Substitutions in a minibinder against a response regulator receiver domain

The binder covered one face of a response regulator receiver domain-containing protein from Hyphomicrobiales. That surface consisted of a largely hydrophobic helix, an acidic cluster at one end of it, and a neighbouring loop bearing a lysine and a proline. All structures and binding effects here were computed rather than measured, and they may be mistaken.

Target sequence: MKSPILIVEDDTAVRDSLRMVLEIYGYAVEVFASGEALLTYKNLGGSRCVILDVNLPGASGLETLARMHAEKIAIPAIVVSGRANRDARAQAEKLKALAFFDKPIDIDALLTTLHALGT

Starting binder, 77 residues: QKRGALEVESKKDKSAVVYPLSPDIIIRDVKYEETDDNVTITLEIDKGGEPKTFRRIIDKDEDKKVSKDDIRIKKLQ

Predicted complex (target, then binder):
Amino acid sequence: MKSPILIVEDDTAVRDSLRMVLEIYGYAVEVFASGEALLTYKNLGGSRCVILDVNLPGASGLETLARMHAEKIAIPAIVVSGRANRDARAQAEKLKALAFFDKPIDIDALLTTLHALGT
Amino acid sequence: QKRGALEVESKKDKSAVVYPLSPDIIIRDVKYEETDDNVTITLEIDKGGEPKTFRRIIDKDEDKKVSKDDIRIKKLQ
């Protein structure tokens, strides 16, 4: 049994293609279209890592990460943002995100980050 | 051997993204099946000499604009 990588992204094509890439590389993956859907996931605290797009319907990815901290859910978070966004990067760092990527995501860098989490 | 890649059109970000796959991943076949409700992608690969099949069903109910053209699996030249 593998703890999944969680992806929170509302663009279905982007979300599901990234899911396929990670599954090809052997990761278990669960996907969500909003931070609200993520926060109701029963296995959230037992998951390997969450990849959060900043720009989401409803609560942003950064607001979602802040809520995870308030609920004491301490799984690693990777934050993804469209175009250079210094405020999002600074806030992700304040919230102790494992990594921050601009879109389009450099998949090799993402995979390196995920590999570093171990098995 | 030619590398495989997933090419994705992001409608939210209005951009195209290419996810190159590792050189040891050989794409044998890709099938797309599209209905009113779903896009189904079936991908057959060899990874490290071992055949693997991946199937992904994308539900249009969440994103009624998604089509098979938004996710393309290609061999890079």

The binder laid its strands across the target helix, which ran from T12 to Y25, and its loops reached toward either end. Each step was made on the best design up to that point, called the parent.

Step 1. D13E lengthened a binder loop residue that had formed a salt bridge with target K103. Relative to the parent, the substitution was predicted to strengthen the association, and it was carried forward. E13 packed against target G82 and K103, although the salt bridge was no longer seen. The extra methylene probably let the side chain lie along that surface while keeping a negative charge near the lysine.

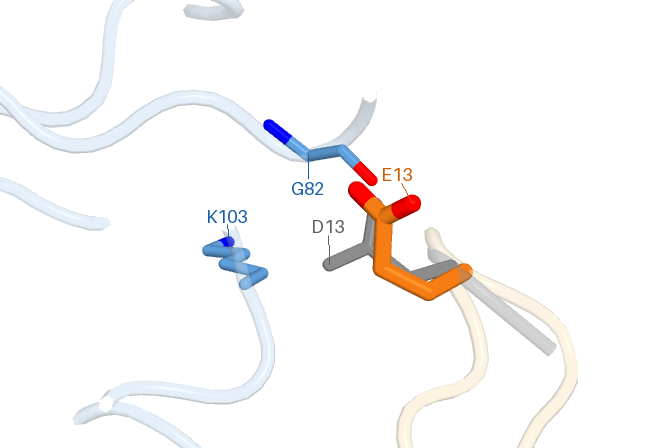
D13E beside target G82 and K103, with the old side chain gray, the new one orange and the target residues blue. Each close-up shows one of several predicted models, with close polar atoms joined by dashes; the text counts only contacts that most of the models share.

Step 2. V17N and S22P were made together. Binder V17, in the second strand, had packed on target P104, while the loop residue S22 had rested on target Y25 and hydrogen-bonded to it through the backbone. Following these substitutions, the binder was predicted to bind more strongly, and both were kept. N17 still touched P104, and P22 lay against both I24 and Y25. Binder R3 and the backbone of P20 gained hydrogen bonds to Y25, while E13 left target G82. Proline may have stiffened the loop in a shape that suited the helix end, but neither substitution was tested alone.

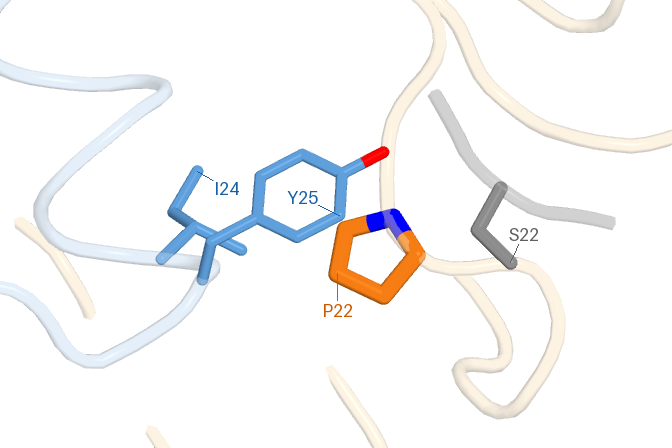
S22P with target I24 and Y25.

Step 3. S15E, P20E and R56Q were combined. Binder S15 had no steady contact, and P20 had packed on target I107 with its backbone bonded to Y25. Binder R56 had lain on target R19 and M20, close to the like charge of R19, and paired with E23. In comparison to the parent, this binder showed a predicted loss of affinity and was set aside. E15 formed a salt bridge with target R83, and Q56 packed on D16 and M20. E20 lost the I107 contact and sat near target D108. That repulsion was a plausible cost, though the substitutions were not separated here.

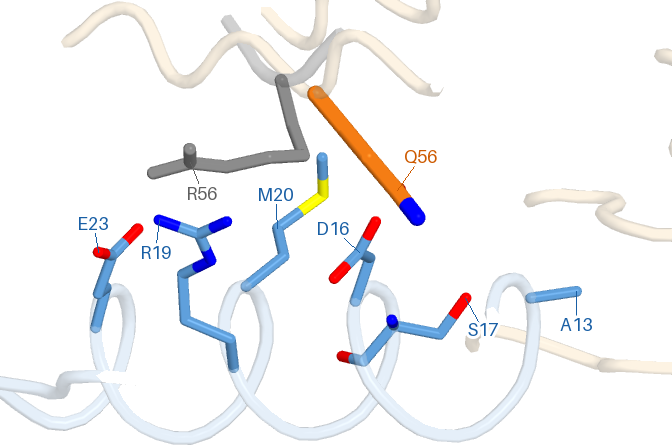
R56Q with target A13, D16, S17, R19, M20 and E23.

Step 4. P20E was paired with K52Q. Binder P20 had contacted target I107 and Y25, whereas K52, in the fifth strand, had no lasting contact. The pair weakened the modelled association relative to the parent and was dropped. Q52 also stayed clear of the target, E20 again approached D108, and binder N17 came away from target P104. The contacts pointed to position 20 as the likelier cause.

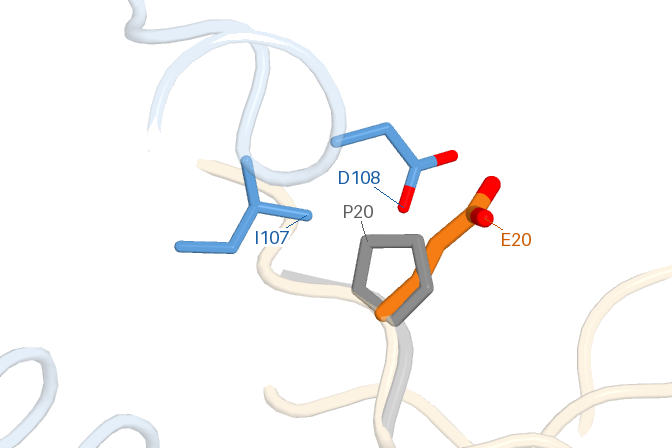
P20E beside target I107 and D108.

Step 5. P20E was made alone, replacing the binder proline that had rested on target I107. Following it, predicted binding was much weaker, and the parent stayed. E20 kept its backbone hydrogen bond to target Y25, but binder L21 lost its own. Trading a hydrophobic contact for a carboxylate beside target D108 was probably unfavorable on both grounds. The contacts did not explain why the penalty was larger here than in steps 3 and 4.

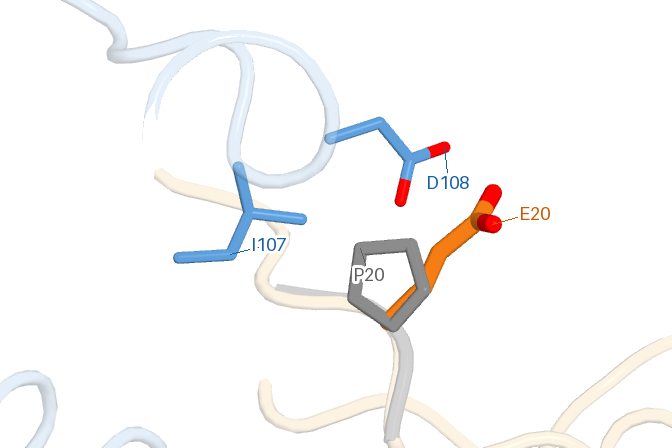
P20E as a single substitution, with target I107 and D108.

Step 6. N17T, D59E and V66S came together. Binder N17 had packed on target P104, D59 had grazed T12 and D16, and V66 had covered A13 from a loop. Against the parent, the variant showed a large loss of computed affinity and was discarded. T17 still met P104 and E59 made a backbone hydrogen bond to T12, but S66 made no steady contact. Binder V8 and L21 also left target V14 and V21, respectively. The new contacts apparently did not repay the lost hydrophobic packing, though no one substitution could be blamed.

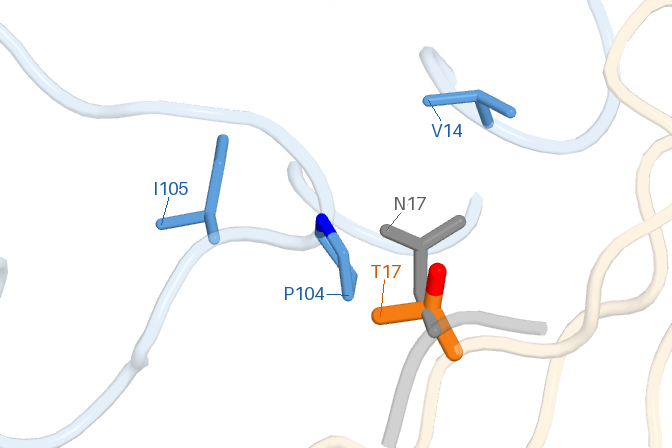
N17T with target V14, P104 and I105.

Step 7. P22L replaced the binder proline that had lain against target I24 and Y25. Relative to the parent, it was predicted to weaken the association greatly, and it was not kept. L22 packed on Y25 and bonded to it through the backbone, but no longer touched I24. Binder R3 lost its hydrogen bond to Y25, and E13 lost the salt bridge to target K103 that it had regained in the parent. Since leucine is also hydrophobic, proline's compact shape and backbone restraint probably mattered more than nonpolar character alone.

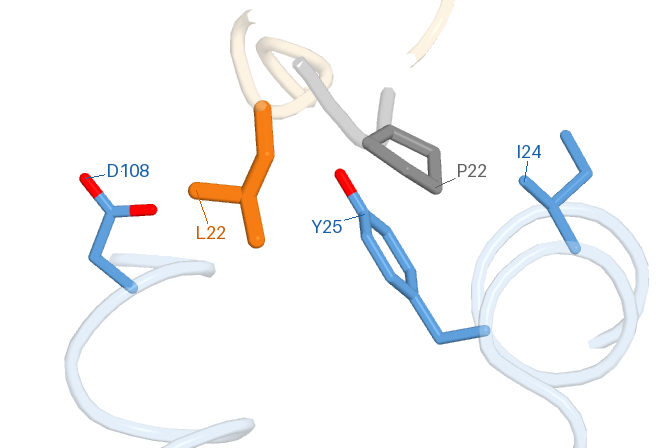
P22L with target I24, Y25 and D108.

Step 8. E13Q, L43Y and F54L were made at once. Binder E13 had paired with target K103, near the like charge of D53. On the fourth and fifth strands, L43 had packed on target M20 and I24, and F54 on I24. Following the substitutions, the binder was expected to bind far more weakly, so the parent stood. No reliable binding pose emerged. Removing the charge or reshaping the cover over M20 and I24 could each have contributed.

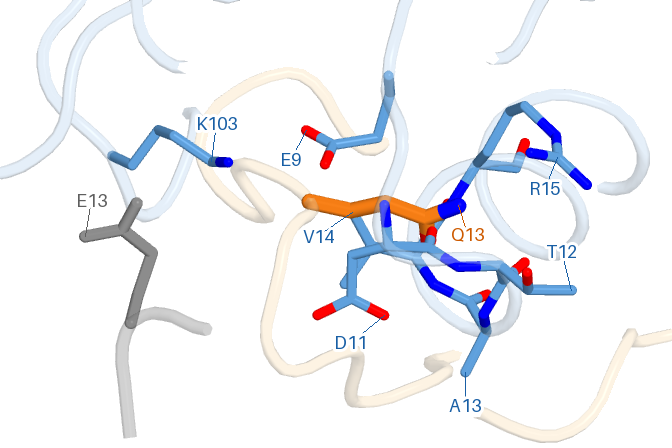
E13Q laid onto the parent's pose, with target E9, D11, T12, A13, V14, R15 and K103.

Step 9. R3I accompanied P22R. Binder R3 had hydrogen-bonded to target Y25 and formed a salt bridge with D108, and P22 had covered I24 and Y25. In comparison to the parent, predicted affinity fell sharply, and the pair was dropped. The binder could not be placed with confidence. Isoleucine could make neither of the arginine's polar contacts and the loop had lost its proline, so both substitutions may have loosened this end of the interface.

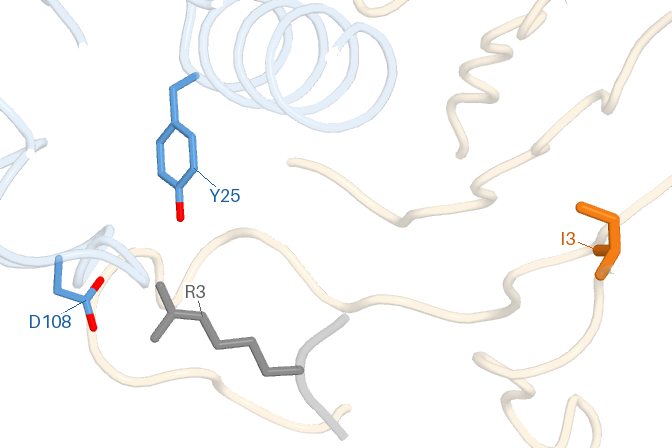
R3I superposed on the parent's pose, with target Y25 and D108.

Step 10. P22K put a lysine where the binder's proline had met target I24 and Y25. It greatly weakened the predicted association relative to the parent and was set aside. The complex had no dependable pose. A long, flexible, charged side chain probably suited that nonpolar patch poorly, and the result suggested that P22R could have been enough to cause the loss in step 9.

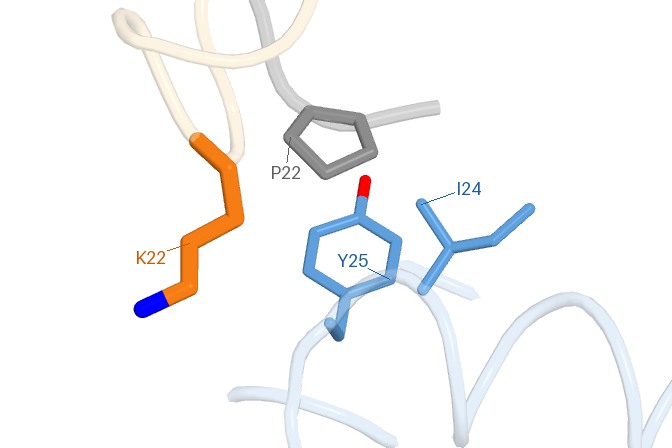
P22K placed on the parent's pose, with target I24 and Y25.

Step 11. R3K, K12L and Y19M were combined. Binder R3 had engaged target Y25 and D108, and Y19 had packed on S17, L18, V21 and I107. Binder K12 had formed salt bridges with target E9, D10 and D53 and hydrogen bonds involving D11 and N55, despite lying near K103. After these substitutions, modelled binding was much weaker, and none was retained. The pose was too uncertain to give contacts. A leucine facing the acidic cluster was an evident chemical mismatch, but its share of the loss was unknown.

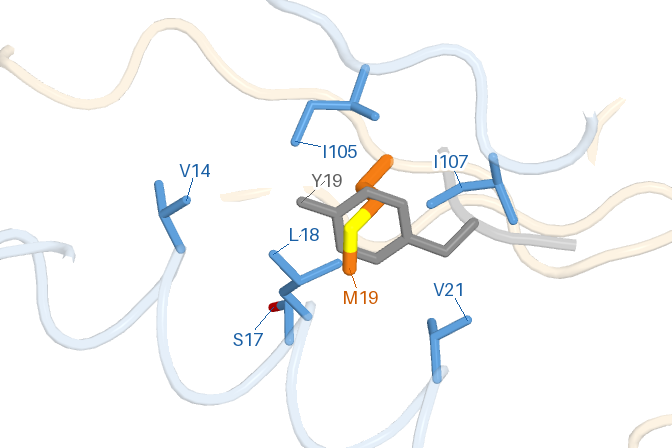
Y19M with target V14, S17, L18, V21, I105 and I107.

Step 12. E13F replaced the binder glutamate that had packed against target K103 and paired with its charge. Compared with the parent, this binder showed a large predicted loss of affinity and was discarded. F13 only brushed G82 and K103, and binder V8, K11 and L21 lost contacts with target V14, D11 and V21, respectively. Removing the charge near target D53 brought no net benefit. Together with step 1, this suggested that the position favored a flexible acidic side chain over bulk.

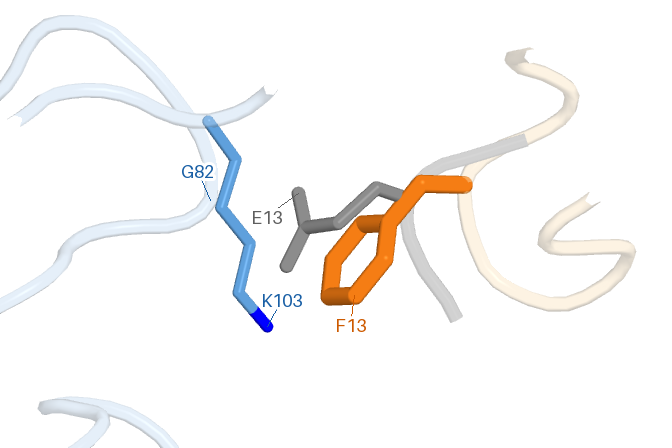
E13F beside target G82 and K103.

Step 13. Y19I was paired with I71N. Binder Y19, in the second strand, had lain among target S17, L18, V21 and I107, and I71, in the sixth, had packed on A13. Relative to the parent, the pair was predicted to weaken the association severely, and it was dropped. No trustworthy pose was found. The shorter, branched isoleucine may have underfilled the space left by the ring, and asparagine was a polar replacement at a nonpolar contact. Either could have been responsible.

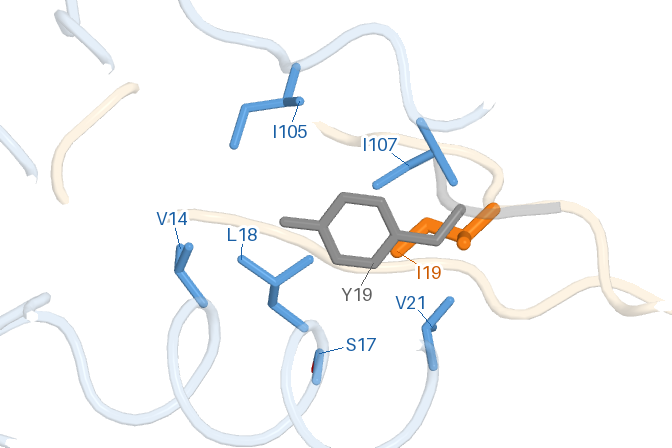
Y19I with target V14, S17, L18, V21, I105 and I107.

Step 14. K12N came with L43M. Binder K12 had reached into the target's acidic cluster of E9, D10 and D53, and L43 had spanned M20 and I24. Following these substitutions, the binder was predicted to bind much more weakly, and the parent remained. N12 made only glancing contact with D10 and D11, while M43 held I24 but not M20. Binder V66 also left target A13. The vanished salt bridges were the likeliest cause, in keeping with step 11, although position 12 was never changed alone.

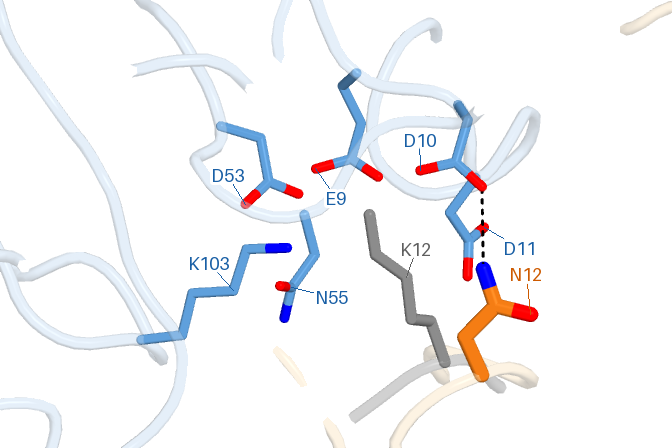
K12N with target E9, D10, D11, D53, N55 and K103.

Step 15. P22F and D59Y introduced aromatic rings. Binder P22 had packed on target I24 and Y25, and D59 had lightly touched T12 and D16. In comparison to the parent, the variant showed a steep loss of computed affinity and was not kept. Its placement on the target was uncertain. The result fitted the other replacements of P22, which suggested that a larger side chain could not stand in for proline, but D59Y may also have contributed.

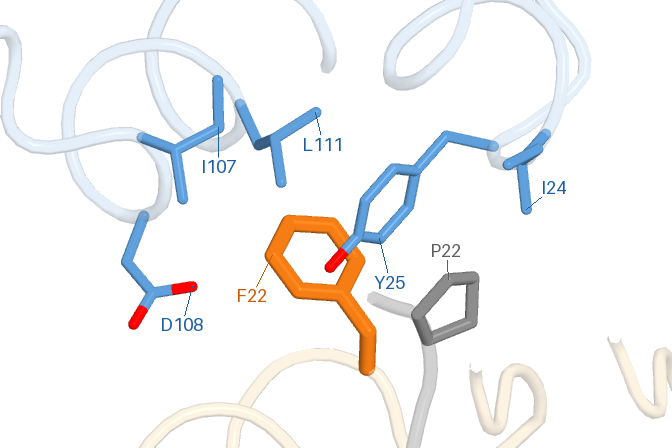
P22F overlaid on the parent's pose, with target I24, Y25, I107, D108 and L111.

Step 16. Y19F, R56Q and I57V were made together. Binder Y19 had packed on target S17, L18, V21 and I107. R56 had paired with target E23 while lying on M20 and the like-charged R19, and I57 had grazed D16. Relative to the parent, the substitutions strengthened the predicted association, and all were carried forward. F19 kept the tyrosine's packing, Q56 rested on D16 and M20, and V57 remained marginal. Binder K11 and K12 lost backbone hydrogen bonds to target D11, and N17 left P104. Shedding a hydroxyl in a mostly nonpolar site, or easing repulsion from R19, may have helped. Neither was isolated, and R56Q had also been part of the weaker prediction in step 3.

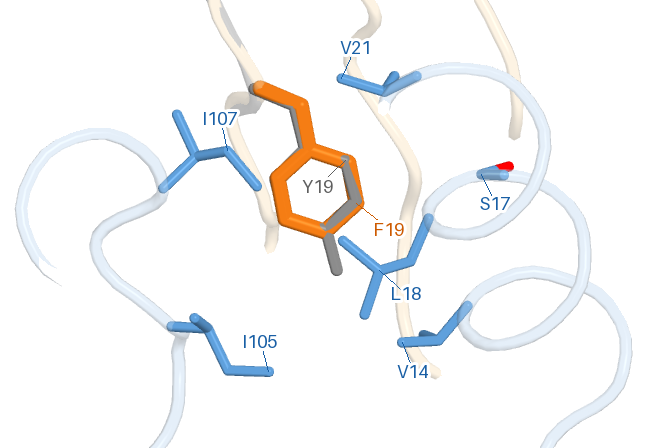
Y19F with target V14, S17, L18, V21, I105 and I107.

The best design overall came from step 16 and carried D13E, V17N, Y19F, S22P, R56Q and I57V. It was predicted to bind far more strongly than the starting binder, with a confidently modelled interface.

Final binder: QKRGALEVESKKEKSANVFPLPPDIIIRDVKYEETDDNVTITLEIDKGGEPKTFRQVIDKDEDKKVSKDDIRIKKLQ

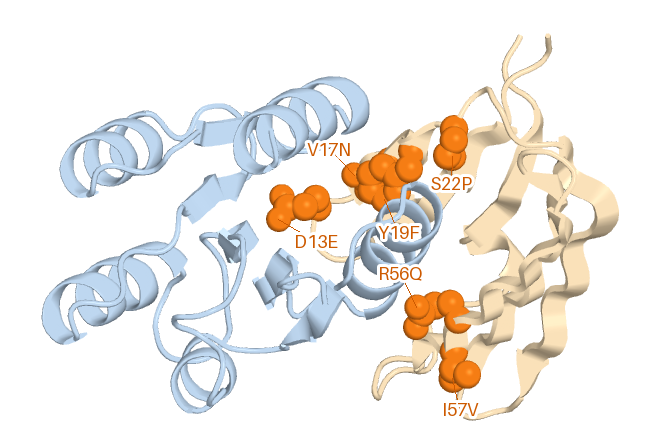
The whole final complex, with the target pale blue, the binder pale orange and the side chains that differ from the start as orange spheres.

For this target, the predictions favored a hydrophobic cover over the helix, with complementary charges at its ends. Binder L6, V8, I41, L43, F54, V66 and I71 covered target A13, V14, S17, M20, V21 and I24. An aromatic ring at binder position 19 suited the site between L18, V21 and I107, and a neutral glutamine was accepted at 56, near target R19.

At the acidic end, the predictions favored lysine at binder position 12, facing target E9, D10 and D53, and glutamate at 13, beside K103. At the other end they favored prolines at 20 and 22, against target I107, I24 and Y25, with arginine at 3 reaching Y25 and D108. The clearest things to avoid, each tested alone, were an acid at binder position 20, a longer side chain in place of P22 and an aromatic ring at 13. On evidence from combined substitutions only, the predictions also disfavored removing the charge at 12, losing the ring at 19, or putting polar residues over target A13.